# Designing a nanobody against the YolD-like protein of Oceanobacillus

## The starting design

The starting design is a 118-residue nanobody (VHH), and its target is the YolD-like protein from Oceanobacillus, or possibly one domain of it. All structures and binding outcomes here are computed predictions, not measurements.

Target sequence: MSLYVQQEIGFQLMMAHKDNLLIKIEYHKDNNFYMEQGYIDSINYEDRYIKIVNKFGRVDFTKINLENIVKVFLL

Starting nanobody: QVQLQESGGGLVQAGGSLRLSCAASGTTFKPYYMGWYRQAPGKERELVAGISKSGTIFYADSVKSRFTISRDNAKNTVYLQMNSLKPEDTAVYYCAAYFRSPGNVTYWGQGTQVTVSS

In silico complex, binder last:
């Protein structure tokens, strides 16, 4: 994946987090592609992952490593 | 159908300033965010600065404090004020606009050359 595409995904995640946007994320893990929909609970820039929750206010989260994200849809 | 027009590029001495402008036309939709990318010969294109319609801003570390992005949502126009320019800022600068409708598409301008001489 090219540098500017990775940077754009980073910017999209930052906007979605700050603006509380519903998003859909296509990501890969172990040669399979997954789709996750929700809101960004947190972005860990040092360890390079995000946490996605299905519901505003949030006990169940999905952790997605930034390197595995293929595409972000701002819903 | 969507077209982006950049302006404001040129030749400038190190330490100087330039202001880039980019307007999106050919659509009734407003871009969700707009930004500036740059590409020097033999290097990968990189995101320099971006701004969302709500005013969320990104800057690359290499340009922080020297460049300022701003946006006129009524005109679908983004500006990049570039101060304290360095030879390493020399590149073609591309405007980009991201639209949620139709279908989460990024459109690109044709680019404007910025050349900073020492």
């Amino acid at each position: 994946m090219s540098l500017y595409v990775q940077q754009e995904i980073g910017f999209q995640l930052m906007m979605a987090h700050k603006d509380n946007l519903l998003i859909k994320i296509e990501y890969h893990k172990d040669n399979n592609f997954y789709m996750e929909q929700g809101y960004i609970d947190s972005i860990n820039y040092e360890d390079r992952y995000i946490k996605i929750v299905n519901k505003f206010g949030r006990v169940d989260f999905t952790k997605i490593n930034l390197e595995n994200i293929v595409k972000v849809f701002l819903l | 159908q969507v077209q982006l027009q950049e302006s404001g590029g040129g030749l400038v001495q190190a330490g100087g300033s330039l202001r880039l402008s980019c307007a999106a036309s050919g659509t009734t939709f407003k871009p969700y965010y707009m930004g500036w990318y740059r590409q020097a010969p033999g290097k990968e294109r990189e995101l320099v600065a971006g701004i969302s319609k709500s005013g969320t801003i990104f800057y690359a570390d290499s340009v922080k404090s020297r460049f300022t992005i701003s946006r006129d949502n009524a005109k679908n126009t983004v500006y990049l004020q570039m101060n304290s320019l360095k030879p390493e800022d020399t590149a073609v600068y591309y405007c980009a606009a991201y639209f949620r409708s139709p279908g989460n598409v990024t459109y690109w301008g044709q680019g404007t050359q910025v050349t900073v001489s020492s």

Residues are numbered sequentially along each chain, not by an antibody scheme. The nanobody lies along a helical stretch of the target. Its framework residues Tyr37, Glu44, Arg45, Leu47 and Trp108 meet target Leu3, Tyr4 and Gln7, while CDR1 and CDR2 cover the helix from Glu8 to Asp19. CDR3 reaches the target's C-terminal strand and tail at Phe73, Leu74 and Leu75.

## CDR2 and its neighbors around target Met15 and Asp19

The first mutant has tyrosine in place of Ser52, a CDR2 residue that rests against target Met15. Applied to this binder, the edit is predicted to be strongly detrimental to binding. No reliable pose emerges, probably because an aromatic ring needs more room than the helix leaves here.

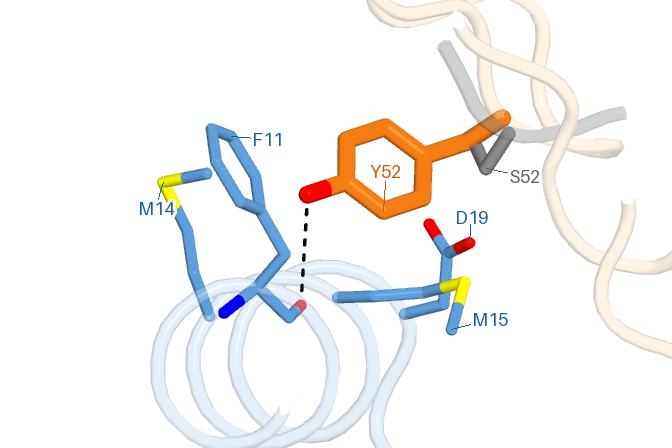
Tyrosine in place of binder Ser52 near target Phe11, Met14, Met15 and Asp19, with the old side chain gray, the new one orange and target residues blue. The close-ups each come from a single predicted structure, whose polar contacts are dashed; some don't hold up in repeat predictions, and the text doesn't count them.

Next comes aspartate in place of Phe29, a CDR1 residue with no lasting target contact. The predicted association is favored over the starting design, and this mutant becomes the best design so far. Asp29 also stays clear of the target, but binder Ser101 gains a backbone-to-backbone hydrogen bond with target Leu74 and a contact with Leu75. Any benefit is presumably indirect, perhaps through how the loops settle.

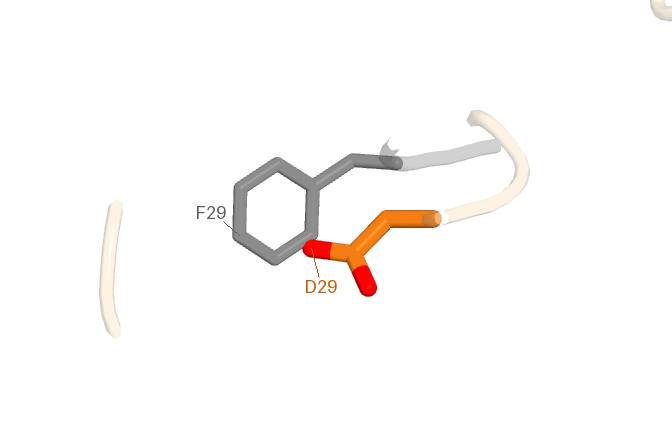
Aspartate in place of binder Phe29, with no target residue close enough to draw.

Another mutant has alanine in place of Ser52, again the neighbor of target Met15. With this edit, predicted binding holds steady, and serine is retained. Ala52 still touches Met15, while binder Tyr32 trades its hydrogen bond to target Asp19 for one to the Leu75 backbone. Together with the tyrosine result, this suggests that small size matters more at position 52 than the hydroxyl.

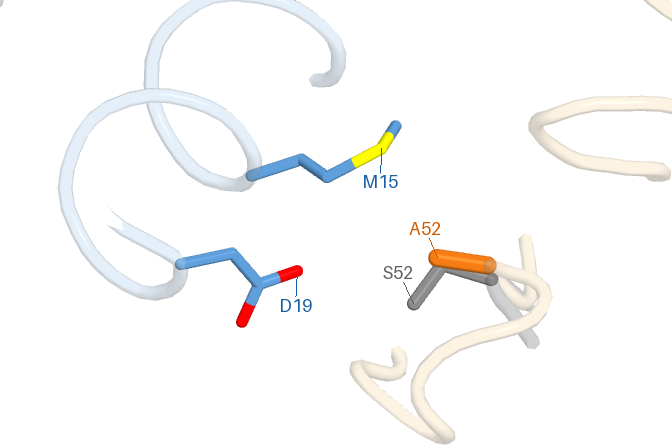
Alanine in place of binder Ser52, beside target Met15 and Asp19.

Lysine in place of Thr56 is paired with alanine in place of Tyr98. Thr56 in CDR2 touches target Met15 and Lys18, and Tyr98 in CDR3 lies against Leu74 and hydrogen-bonds to its backbone. The pair is predicted to be highly detrimental, and the model cannot place the binder with confidence. A positive charge near Lys18 and the loss of an aromatic contact are both plausible causes.

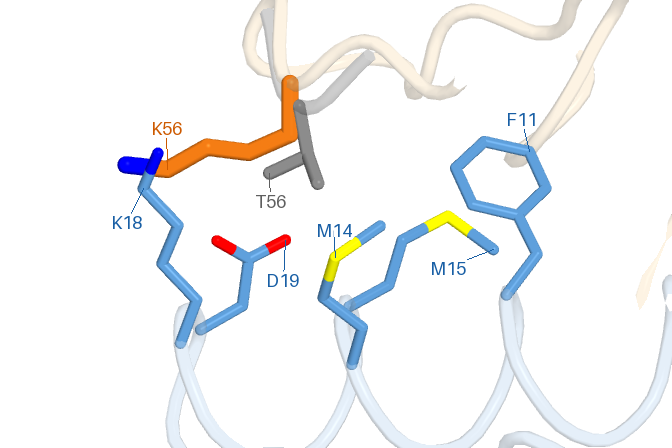
Lysine in place of binder Thr56, laid onto the earlier pose near target Met14, Met15, Lys18 and Asp19.

Alanine in place of Ser54 alters a CDR2 residue that hydrogen-bonds to target Asp19. The modelled association is favored over the best design so far, so Ala54 is carried forward with Asp29. The methyl group rests against Asp19, which now takes hydrogen bonds from binder Ser52 and Thr56, while Tyr32 switches to the target's Leu75 backbone. The serine hydroxyl seems dispensable because its neighbors can satisfy the carboxylate.

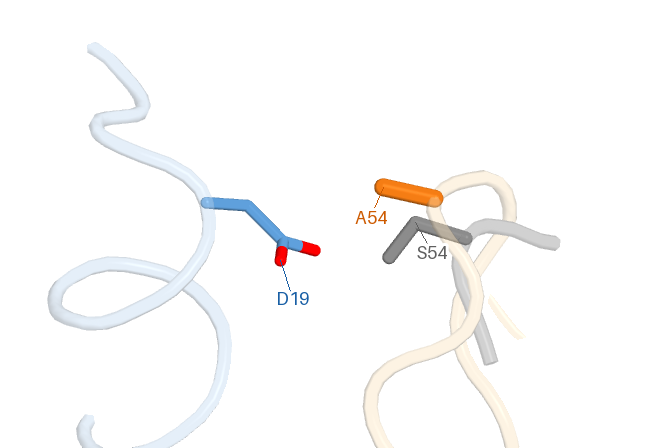
Alanine in place of binder Ser54, next to target Asp19.

## Between the target's helix and strand

One mutant combines arginine in place of Tyr33 with isoleucine in place of Gly50. Tyr33 in CDR1 hydrogen-bonds to target Glu8 and Gln12 and also touches Phe11, Met15 and Leu74, whereas Gly50 in CDR2 only grazes Phe11. With these edits, predicted binding weakens sharply. Both new side chains meet Phe11 and Met15, the tyrosine's hydrogen bonds disappear, and binder Glu44 loses target Leu3. Crowding over the helix may shift the binder, though neither edit can be singled out.

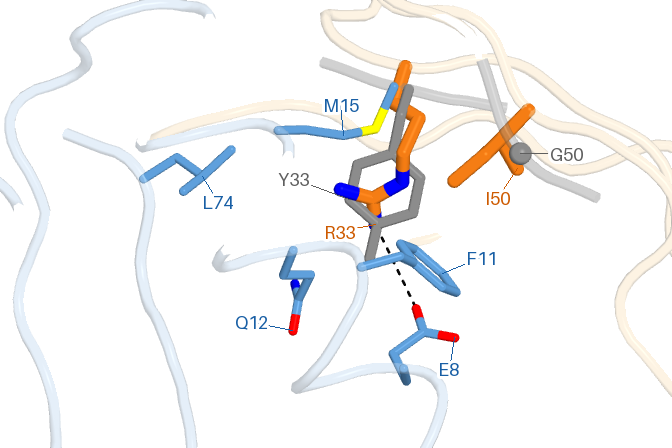
Arginine in place of binder Tyr33 and isoleucine in place of Gly50, with target Glu8, Phe11, Gln12, Met15 and Leu74.

Serine in place of Asn104 shortens a CDR3 side chain that lies against target Phe73. This edit is predicted to be very detrimental to binding. Ser104 still touches Phe73, but binder Tyr32 and Arg100 lose contacts with target Leu75. The asparagine may help position CDR3 along the strand, although the contacts explain little of so large a drop.

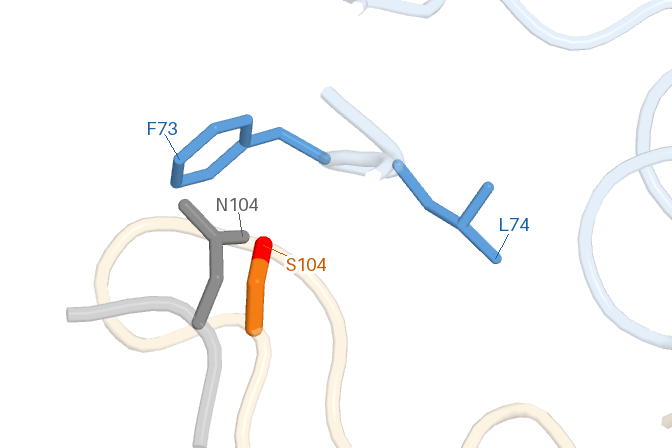
Serine in place of binder Asn104, near target Phe73 and Leu74.

Glycine in place of Tyr33 comes with serine in place of Gly103. Tyr33 spans target Glu8, Phe11, Gln12, Met15 and Leu74, while Gly103 in CDR3 has no persistent contact. For the binder carrying both, the predicted association is favored over the best design so far, and both are kept.

Gly33 only brushes target Met15, and Ser103 only brushes Phe73. However, binder Tyr32 moves back to Met15 and Asp19, and Tyr98 now lies on Glu8, Phe11 and Gln12, which Tyr33 used to cover. Removing one ring may let its neighbors fit better, but the gain belongs to the pair of edits.

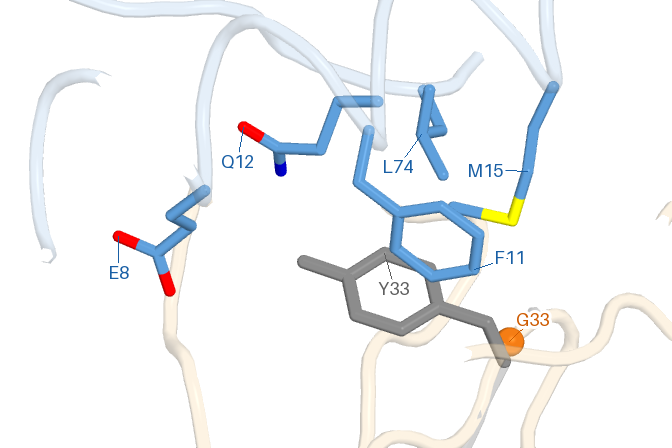
Glycine in place of binder Tyr33, with target Glu8, Phe11, Gln12, Met15 and Leu74.

The next mutant has lysine in place of both Gly50 and Thr56. Gly50 grazes target Phe11, and Thr56 now touches Met14 and Lys18 and hydrogen-bonds to Asp19. With the two lysines, predicted binding weakens greatly, and no dependable pose is found. Long, charged side chains probably suit neither the tight space by Phe11 nor the neighborhood of Lys18, though their effects cannot be separated.

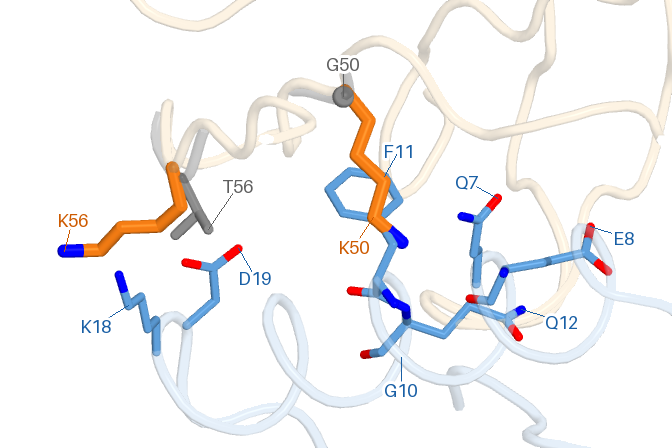
Lysines in place of binder Gly50 and Thr56, laid onto the earlier pose near target Gln7, Phe11, Lys18 and Asp19.

Phenylalanine in place of Tyr32 removes the hydroxyl from a CDR1 residue that hydrogen-bonds to target Asp19 and touches Met15 and Leu21. The edit is predicted to be strongly detrimental. Phe32 keeps Leu21 and picks up Leu74, but leaves Met15 and Asp19. The hydroxyl likely holds the ring against the helix in this design.

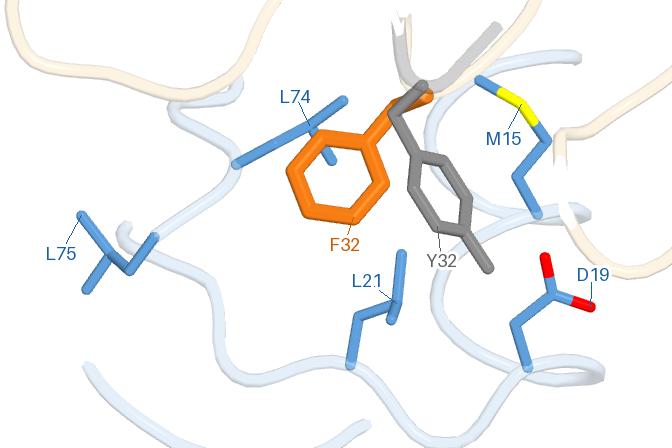
Phenylalanine in place of binder Tyr32, among target Met15, Asp19, Leu21, Leu74 and Leu75.

Serine in place of Gly50 is tried with asparagine in place of Ser103. The old residues make only glancing contact, with target Phe11 and Phe73 respectively. The computed association is heavily disfavored relative to the best design so far. Ser50 presses on Phe11, binder Leu47 and Tyr98 lose that ring, and Asn103 finds no stable partner. Even a small side chain at position 50 may displace better contacts, but the other edit could also contribute.

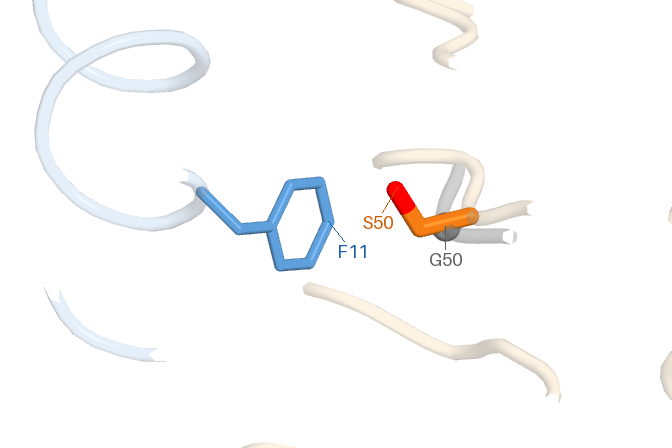
Serine in place of binder Gly50, beside target Phe11.

## CDR1, CDR3 and the surface around target Phe11

Serine in place of Lys30 changes a CDR1 residue that makes no regular contact with the target. With this edit, predicted binding holds steady, and it is not adopted. Ser30 is also out of contact, which likely explains why losing the charge matters so little.

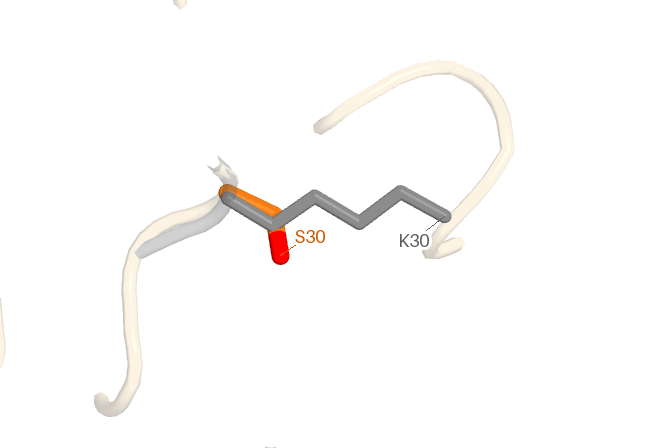
Serine in place of binder Lys30, with no target residue near enough to show.

Asparagine in place of Gly33 is combined with glutamate in place of Arg100. Gly33 skims target Met15, while Arg100 in CDR3 lies along Leu74 and Leu75 and hydrogen-bonds to the Leu75 backbone. Together they are predicted to be severely detrimental, leaving no trustworthy pose. Glutamate cannot donate arginine's hydrogen bond and may be repelled by the end of the target chain. Asn33 might also intrude on space that binder Tyr98 now uses.

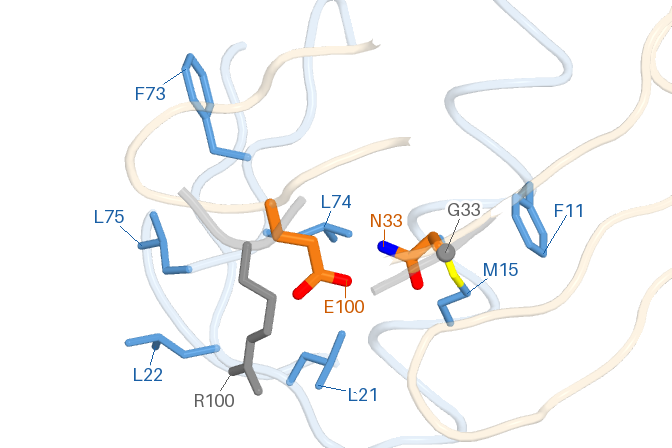
Glutamate in place of binder Arg100 and asparagine in place of Gly33, laid onto the earlier pose near target Met15, Phe73, Leu74 and Leu75.

Another mutant has leucine in place of both Tyr32 and Tyr98. The first contacts target Met15, Asp19 and Leu21, and the second Glu8, Phe11 and Gln12. The predicted association is strongly disfavored relative to the best design so far, and the placement becomes uncertain. Leucine is hydrophobic but lacks tyrosine's reach, flat ring and hydroxyl, so it probably cannot cover these partly polar patches.

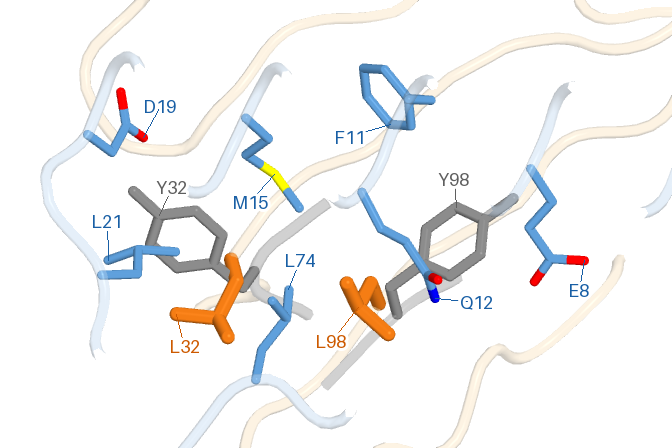
Leucines in place of binder Tyr32 and Tyr98, near target Glu8, Phe11, Gln12, Met15, Asp19 and Leu21.

Phenylalanine in place of Tyr98 keeps the ring that lies on target Glu8, Phe11 and Gln12 but removes its hydroxyl. With this edit, modelled binding weakens markedly. Phe98 leaves Glu8 and adds Met15 and Leu74, while binder Tyr32 loses Met15 and Tyr37 loses target Tyr4. Although Tyr98 shows no hydrogen bond to the target in the best design so far, its polar tip may keep the ring from sliding toward the hydrophobic patch.

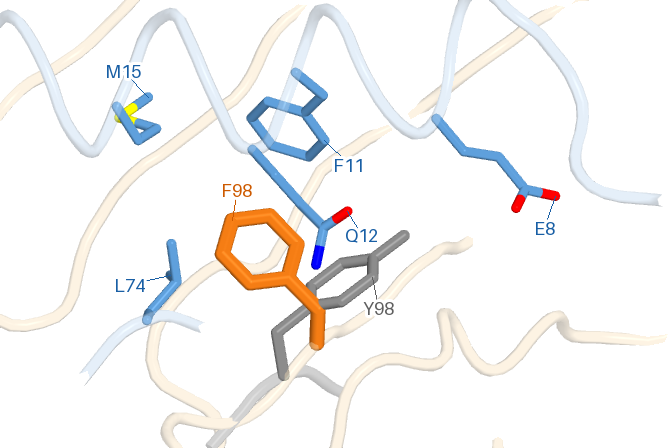
Phenylalanine in place of binder Tyr98, with target Glu8, Phe11, Gln12, Met15 and Leu74.

Leucine in place of Gly50 adds a side chain where the binder just skims target Phe11. This edit is predicted to be highly detrimental. Leu50 contacts Phe11, but binder Leu47 loses that ring, Ala54 loses target Asp19 and Thr56 loses Met14. Added bulk seems to push CDR2 away from the helix, consistent with the results for isoleucine, lysine and serine here.

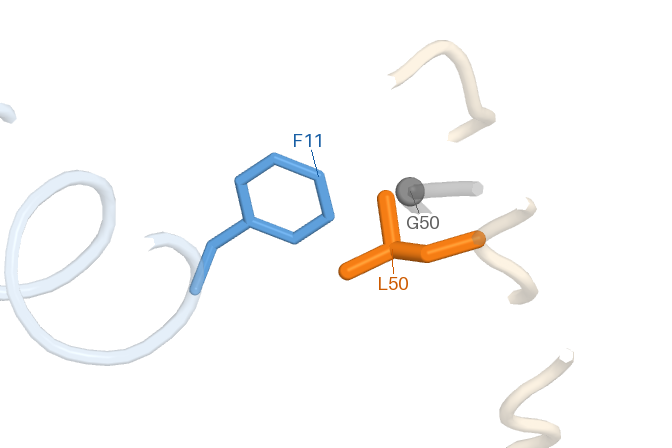
Leucine in place of binder Gly50, against target Phe11.

Phenylalanine in place of Tyr32 is paired with tryptophan in place of Asn104. Tyr32 touches target Met15 and Leu21 and bonds to Asp19, while Asn104 now touches Lys71 and Phe73 and hydrogen-bonds to the Val72 backbone. The predicted association is heavily disfavored relative to the best design so far. Phe32 sits on Met15 and Leu74, and Trp104 meets Gln12, Val72 and Leu74, with both hydrogen bonds gone. Phe32 alone already causes a large predicted loss, so tryptophan's share is unknown.

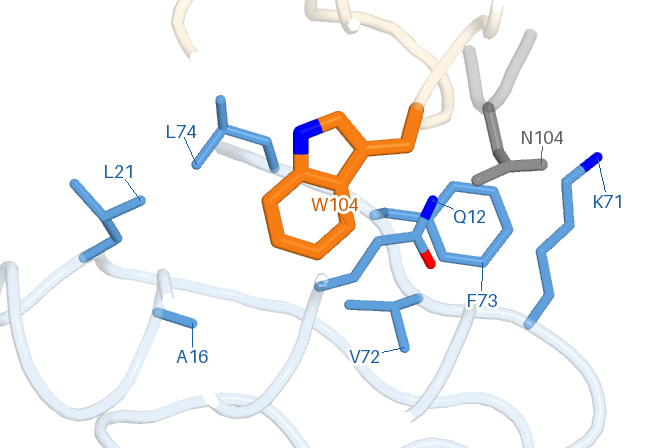
Tryptophan in place of binder Asn104, near target Gln12, Lys71, Val72, Phe73 and Leu74.

## The resulting design and its interface

The best design overall carries Asp29, Gly33, Ala54 and Ser103. It is predicted to bind far better than the starting design, and its interface is modelled with confidence.

Final nanobody: QVQLQESGGGLVQAGGSLRLSCAASGTTDKPYGMGWYRQAPGKERELVAGISKAGTIFYADSVKSRFTISRDNAKNTVYLQMNSLKPEDTAVYYCAAYFRSPSNVTYWGQGTQVTVSS

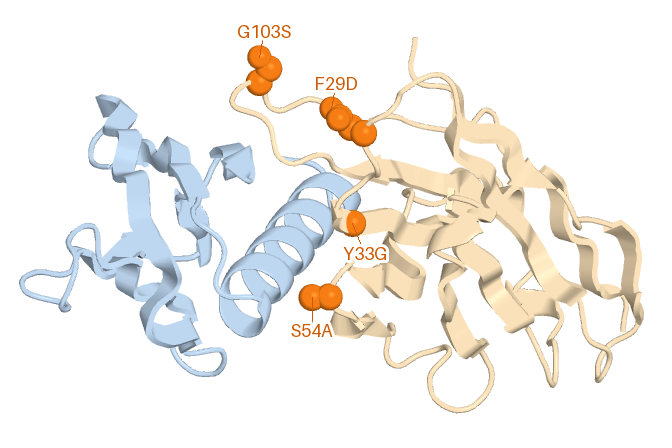
The final complex, with the target pale blue, the binder pale orange and the side chains that differ from the start as orange spheres.

The predictions favor two tyrosines against the target's helix: binder Tyr32 at Met15, Asp19 and Leu21, and Tyr98 at Glu8, Phe11 and Gln12. Phenylalanine substitutes poorly for either. Around them, the preference is for small binder residues, with glycine at 50, serine or alanine at 52 and alanine at 54. Gly33 is favored together with Ser103. Binder Ser52 and Thr56 supply further hydrogen bonds to target Asp19.

Along the target's strand and tail, the favored design uses backbone hydrogen bonds, with binder Arg100 bonding to Leu75, Ser101 to Leu74 and Asn104 to Val72. The framework contacts with target Leu3, Tyr4 and Gln7 persist but are not tested by any edit. Away from the interface, aspartate is favored over phenylalanine at binder position 29.

The predictions argue against bulk at binder positions 50 and 52, removing either tyrosine hydroxyl, and shortening Asn104 to serine. Lysine at 56 and glutamate at 100 also look unfavorable, though each is seen only alongside another edit.